Engineer: An arginine on a target loop sits at the heart of this site, on the Mei2-like C-terminal RNA recognition motif domain-containing protein from Perkinsus.

The target is: MPLTAHVGRLQLDEGPLNRPLNRGKDVSNSGEGKTTVMIKRIPRTYTVAMLRDELEAACPMMKDGGYDLLYLPVDTAKISNRGYAFVNFTSHECLCAFVASMRNRPWQRFSPGSKRCAEIYFAHIQGREETIRNVDPTGSKNTTSPAYQSIGDENVWVMGFNIEPELTMLGAHPQLGLGWVPPPRVR

The starting minibinder, 69 residues long, is: MSKEELYQEFERWLFENYPGLYEGQEDPDVKNKYDVFKEQVKEAGIDLSDDEVRKAFLYALDRYEDSFA

Analyst: All the structures and binding effects here are computed predictions, with no laboratory measurement behind them.

Engineer: The first candidate swaps binder Arg54 to Trp in helix 3 and Ala69 to Glu at the tail. Arg54 rests against target Ile79 and Ile163, Ala69 against target Arg116.

Analyst: The pair is predicted to impair binding severely, leaving no reliable pose. Tryptophan may be too bulky there, but neither swap is isolated.

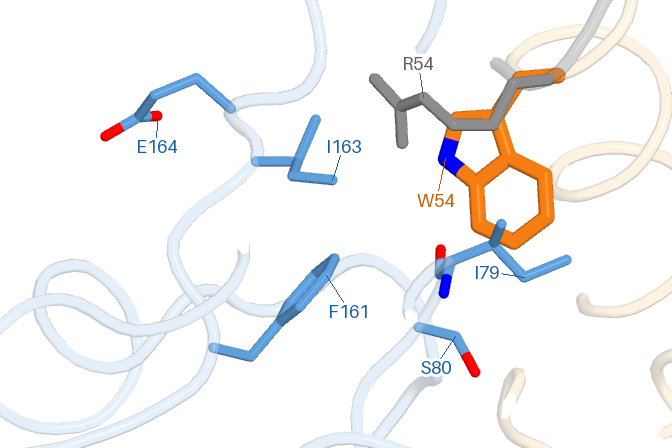
Arg54 to Trp, overlaid on the earlier pose near target Ile79 and Ile163, with the old side chain gray, the new orange and target residues blue. These views use one predicted model apiece and draw its polar contacts as dashes; the text goes by what most predictions agree on, which may be fewer bonds.

Engineer: What about Ile46 to Asn in a binder loop and Glu52 to Leu in helix 3? Neither has a lasting target contact.

Analyst: They are predicted to impair binding greatly, with no dependable placement. The contacts don't explain why.

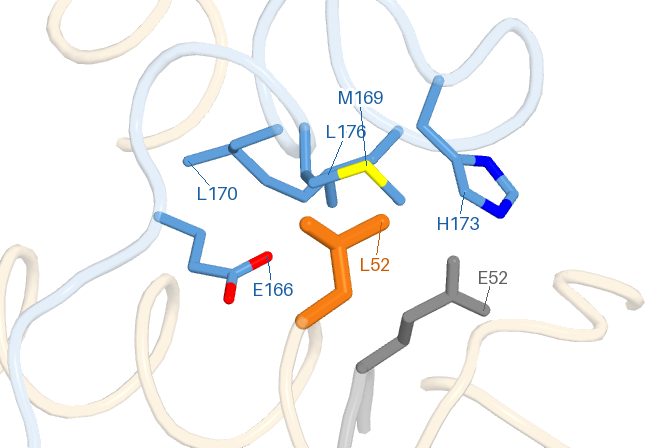
Glu52 to Leu, with target Glu166, Met169 and Leu170.

Engineer: Next are Glu26 to Phe and Asp62 to Asn. Loop residue Glu26 touches target Tyr84. Asp62, in helix 3, meets target Pro43, Arg44, Phe110 and Arg116.

Analyst: This candidate is predicted to improve binding and becomes the incumbent. In a shifted pose, Phe26 lies against target Arg41 and Arg116. Asn62 keeps the hydrogen bonds to the target's Arg44 backbone and Arg116, and adds one to Thr45. Aromatic rings pair well with arginine, so either swap could be responsible.

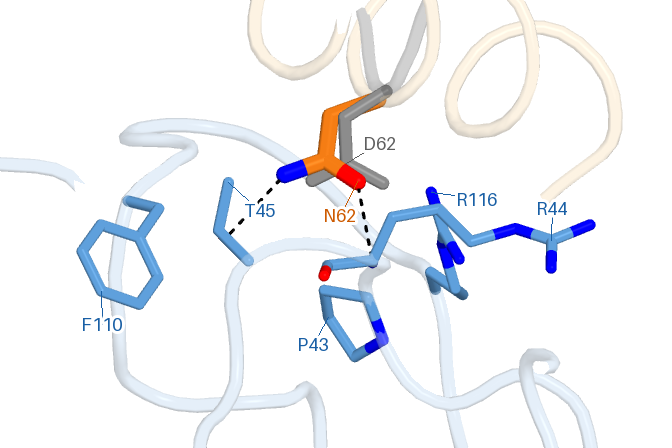
Asp62 to Asn, with target Pro43, Arg44 and Thr45.

Engineer: And Phe26 to Asn, Ala60 to Leu and Leu61 to Ile? Phe26 has those arginines, Ala60 grazes target Leu176, and Leu61 leans on target Arg44.

Analyst: Together they are predicted to impair binding sharply, and no clear pose emerges. Losing the ring or disturbing helix 3 might be the cause.

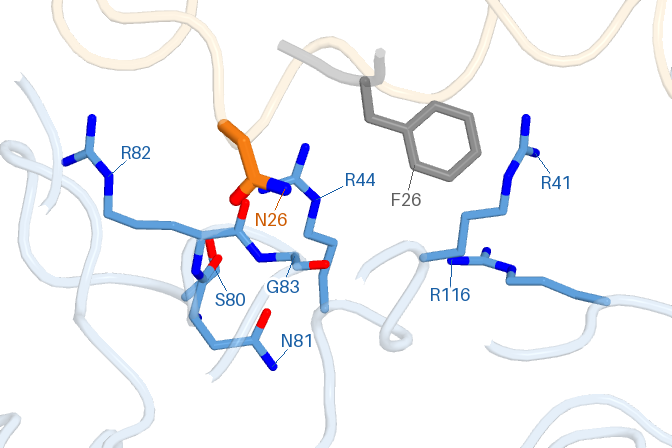
Phe26 to Asn, overlaid on the earlier pose near target Arg41, Arg44 and Arg116.

Engineer: Take Pro28 to Lys alone. This loop proline sits against target Arg82 and Tyr84.

Analyst: That is predicted to impair binding heavily, with no settled placement. Lysine probably loosens the loop while bringing positive charge to an arginine-rich patch.

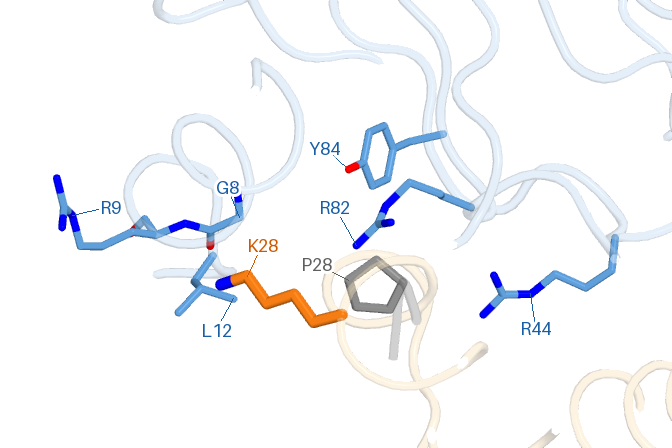
Pro28 to Lys, overlaid on the earlier pose near target Arg82 and Tyr84.

Engineer: How about Asp66 to Ser with Ala69 to Gln? Asp66 hydrogen-bonds to target Ser114 and forms a salt bridge with target Arg116, which Ala69 also touches.

Analyst: The combination is predicted to impair binding greatly. No trustworthy pose remains, plausibly because serine lacks the bridging charge, though Gln69 may contribute.

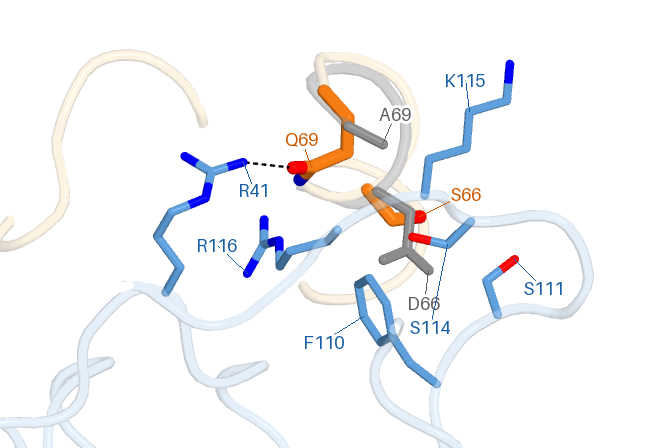
Asp66 to Ser and Ala69 to Gln, with target Ser114 and Arg116.

Engineer: What does Gln25 to Leu do? This loop glutamine touches target Leu12 and hydrogen-bonds to the target's Lys40 and Gln11 backbone.

Analyst: It is predicted to impair binding severely. The binder sits differently, and Leu25 finds no lasting partner, probably because its side chain cannot form hydrogen bonds.

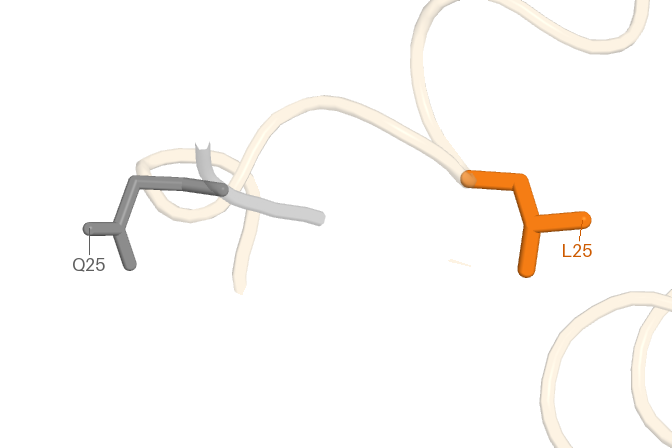
Gln25 to Leu, with the old binder overlaid on the new pose and no target residue near enough to draw.

Engineer: And Glu65 to Gln? In helix 3, Glu65 forms salt bridges with target Arg44 and Arg116.

Analyst: This swap is predicted to impair binding drastically, leaving the placement uncertain. Glutamine has nearly the same shape, so the negative charge is likely what matters.

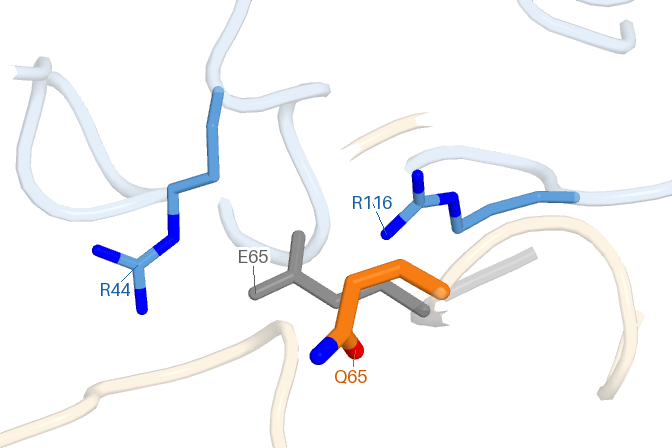
Glu65 to Gln, with target Arg44 and Arg116.

Engineer: Next is Pro19 to Gln, at a loop position that just brushes target Arg185.

Analyst: Predicted binding is essentially unchanged, so the incumbent stays. Gln19 has no regular partner. As the pose shifts, binder Asp29 gains a salt bridge to target Arg82, while binder Gln25 loses its hydrogen bond to target Lys40, perhaps an even trade.

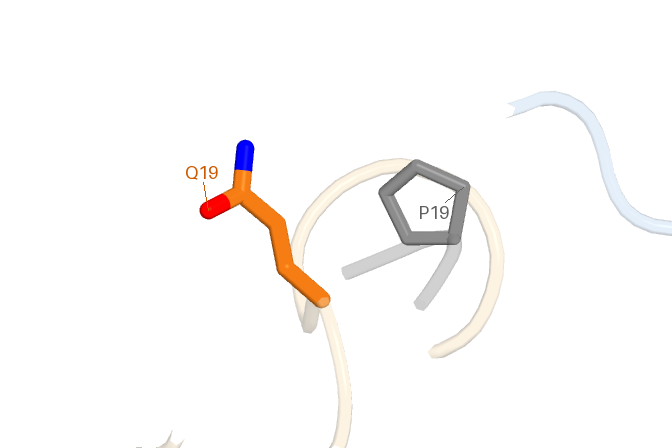
Pro19 to Gln, with the old binder overlaid on the new pose and no target residue in range.

Engineer: What about Glu9 to Leu, Lys55 to Phe and Ala56 to Leu? Only Lys55, in helix 3, consistently touches the target, at Pro165 and Met169.

Analyst: The trio is predicted to improve binding and is carried forward. Phe55 keeps both partners and adds target Leu170, while a shift brings binder Tyr59 onto target Leu178. A ring plausibly suits this hydrophobic patch, though the two new leucines, without steady contacts, may also help.

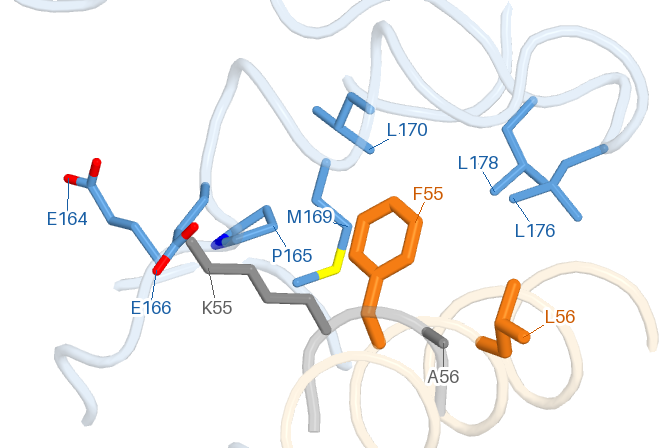
Lys55 to Phe and Ala56 to Leu, with target Pro165, Met169 and Leu170.

Engineer: Now Lys31 to Glu, Leu58 to Tyr and Asp66 to Glu. Lys31 touches target Ala77, Leu58 meets target Thr45 and Ser80, and Asp66 bonds to target Ser111, Ser114 and Arg116.

Analyst: These are predicted to impair binding greatly, with no convincing pose. Tyr58 may crowd its neighbours, or Glu66 may overreach its partners.

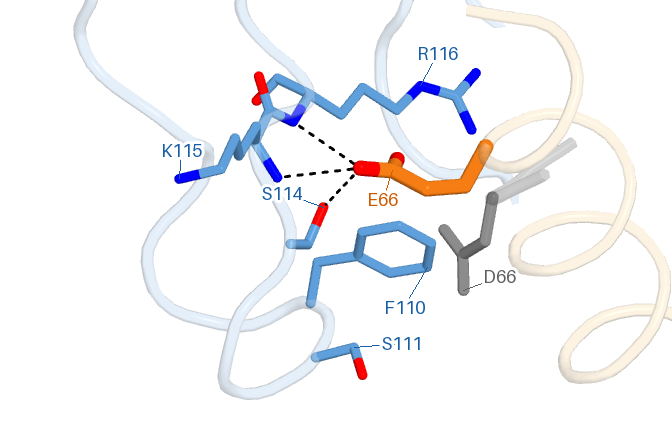
Asp66 to Glu, with target Ser111, Ser114 and Arg116.

Engineer: And Leu58 to Val, Asp66 to Phe and Phe68 to Tyr? The first two start with those same contacts, and Phe68's backbone hydrogen-bonds to target Arg41.

Analyst: This set is also predicted to impair binding severely, and the pose is unresolved. Losing Asp66's polar network is a likely cause, although that residue never changes alone.

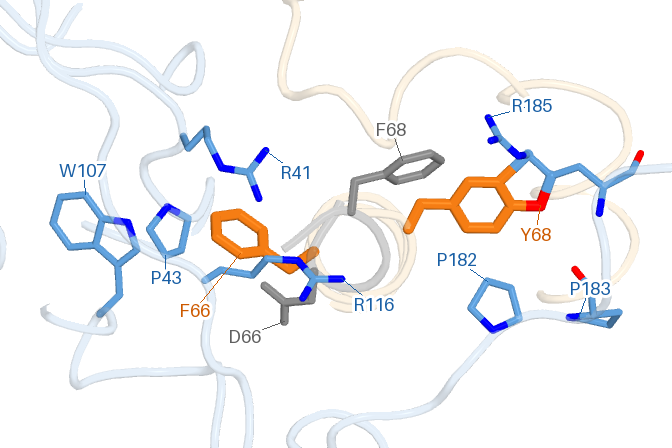
Asp66 to Phe and Phe68 to Tyr, with target Arg41, Arg116 and Arg185.

Engineer: Consider Arg54 to Met, Asn62 to Phe and Ala69 to Glu. Arg54 contacts target Ile79 and Ile163, Asn62 bonds to target Arg44, Thr45 and Arg116, and Ala69 touches target Lys115 and Arg116.

Analyst: They are predicted to impair binding sharply, without a credible pose. Phenylalanine cannot replace Asn62's side-chain hydrogen bonds, which may be part of the reason.

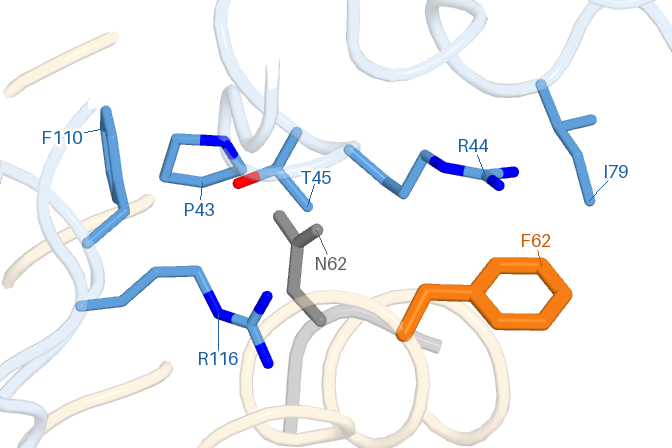
Asn62 to Phe, with target Pro43, Arg44 and Thr45.

Engineer: What of Val30 to Tyr, in helix 2? The valine nestles against target Asp75 and Ile79.

Analyst: It is predicted to impair binding greatly. Tyr30 keeps both contacts and hydrogen-bonds to target Ser80, but the pose moves, and binder residues 26 to 28 lose contacts with target Arg41, Arg44 and Arg82. The larger ring seems to displace that loop.

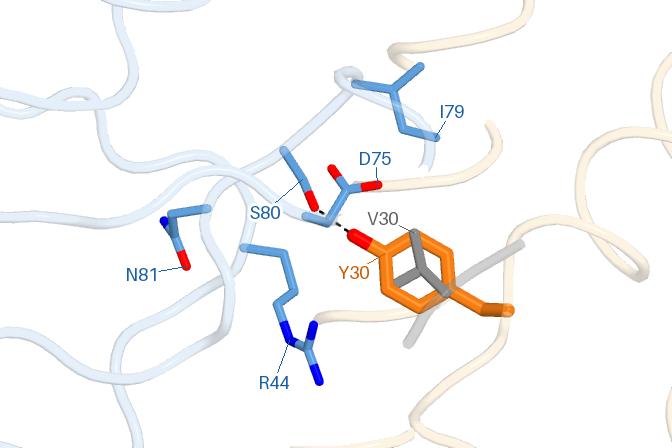
Val30 to Tyr, with target Asp75, Ile79 and Ser80.

Engineer: Then Leu61 to Phe and Phe68 to Leu? Leu61 lies along target Arg44, and Phe68 has its backbone bond to target Arg41.

Analyst: The pair is predicted to impair binding. Phe61 stays on Arg44, but binder Leu68 and Phe26 both lose target Arg41. The changed shapes may nudge the binder away from that arginine.

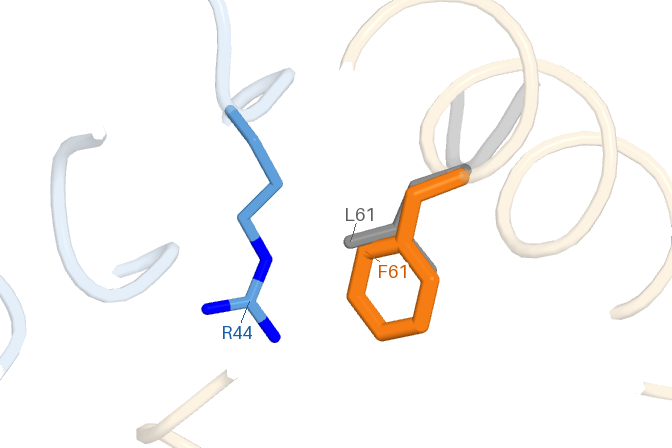
Leu61 to Phe, with target Arg44.

Engineer: How about Gln25 to Lys, Phe26 to Glu and Ala69 to Glu? Gln25 now touches target Asp13, Phe26 target Arg41, and Ala69 target Lys115 and Arg116.

Analyst: This candidate is predicted to impair binding. In a shifted pose, Glu69 forms a salt bridge with target Arg41, but Lys25 and Glu26 lack stable partners. The bridge apparently cannot offset the losses.

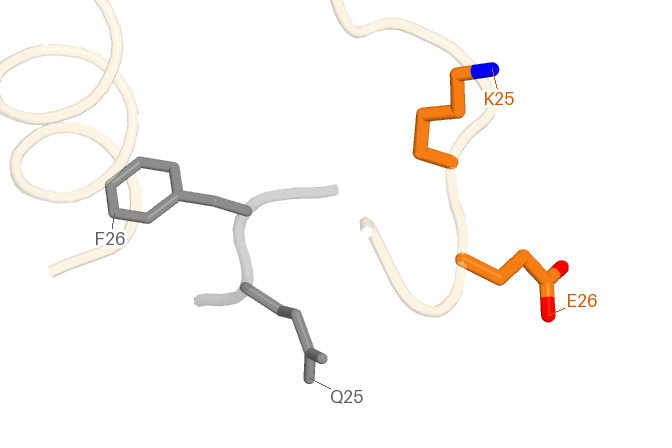
Gln25 to Lys and Phe26 to Glu, with the old binder overlaid on the new pose and no target residue nearby.

Engineer: And Gln40 to Leu, in helix 2? The glutamine has no persistent target contact.

Analyst: It is predicted to improve binding, giving a new incumbent. Leu40 has no such contact either, but the pose adjusts. Binder Glu4, Leu21 and Gln25 reach target Trp180, Arg41 and Met38 respectively, while binder residues 26 to 28 give up arginine contacts. The effect is presumably indirect, perhaps through helix packing.

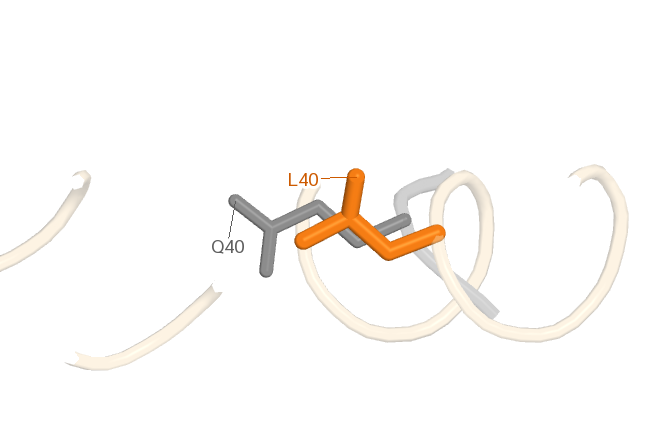
Gln40 to Leu, with no target residue close enough to show.

Engineer: What about Leu21 to Val, Tyr22 to Ala and Phe57 to His? Leu21 meets target Arg41, Tyr22 skims target Arg44, and Phe57 rests on target Ile79.

Analyst: They are predicted to impair binding severely. None of the replacements holds a target contact, suggesting that smaller or more polar side chains cannot maintain this packing.

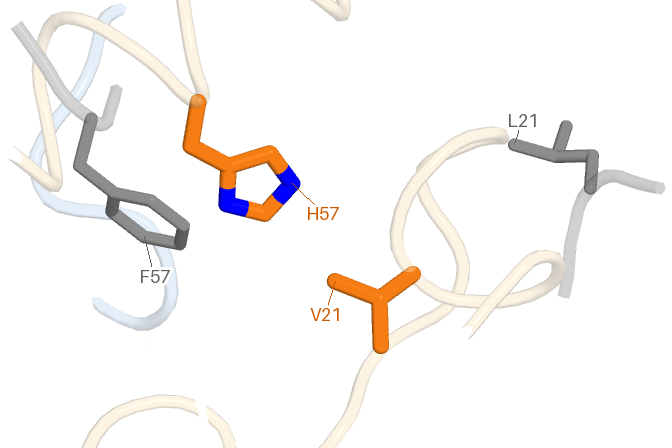
Leu21 to Val and Phe57 to His, with the old binder overlaid on the new pose and no target residue in range.

Engineer: Which design comes out best?

Analyst: The incumbent carrying Glu9 to Leu, Glu26 to Phe, Gln40 to Leu, Lys55 to Phe, Ala56 to Leu and Asp62 to Asn. Together these are predicted to improve binding greatly over the start, with a confidently modelled interface.

Its sequence is: MSKEELYQLFERWLFENYPGLYEGQFDPDVKNKYDVFKELVKEAGIDLSDDEVRFLFLYALNRYEDSFA

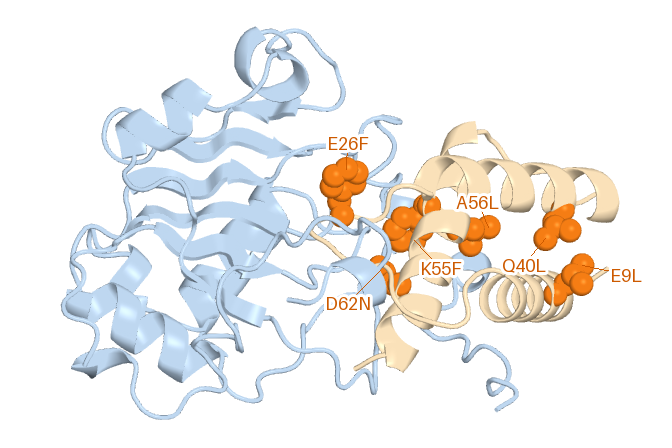
The final complex, with the target pale blue, the binder pale orange and side chains that differ from the start as orange spheres.

Engineer: So what does this target want from a binder?

Analyst: The predictions favor an interface led by helix 3. It offers an amide at 62 for the target's Arg44 backbone and Thr45, a negative charge at 65 for target Arg44 and Arg116, and probably a short acid at 66 for target Ser114 and Arg116.

They also favor hydrophobic packing alongside. In the final pose, binder Phe55 meets target Phe110 and Pro165, Leu56 meets target Leu176, Phe57 meets target Ile79, and Leu58 and Leu61 lie against target Arg44. In the binder's loop they favor polar Gln25, rigid Pro28 and aromatic Phe26, now on target Tyr84. They argue against neutralizing binder position 65, putting lysine at 28 or leucine at 25, and crowding position 30 with a large ring.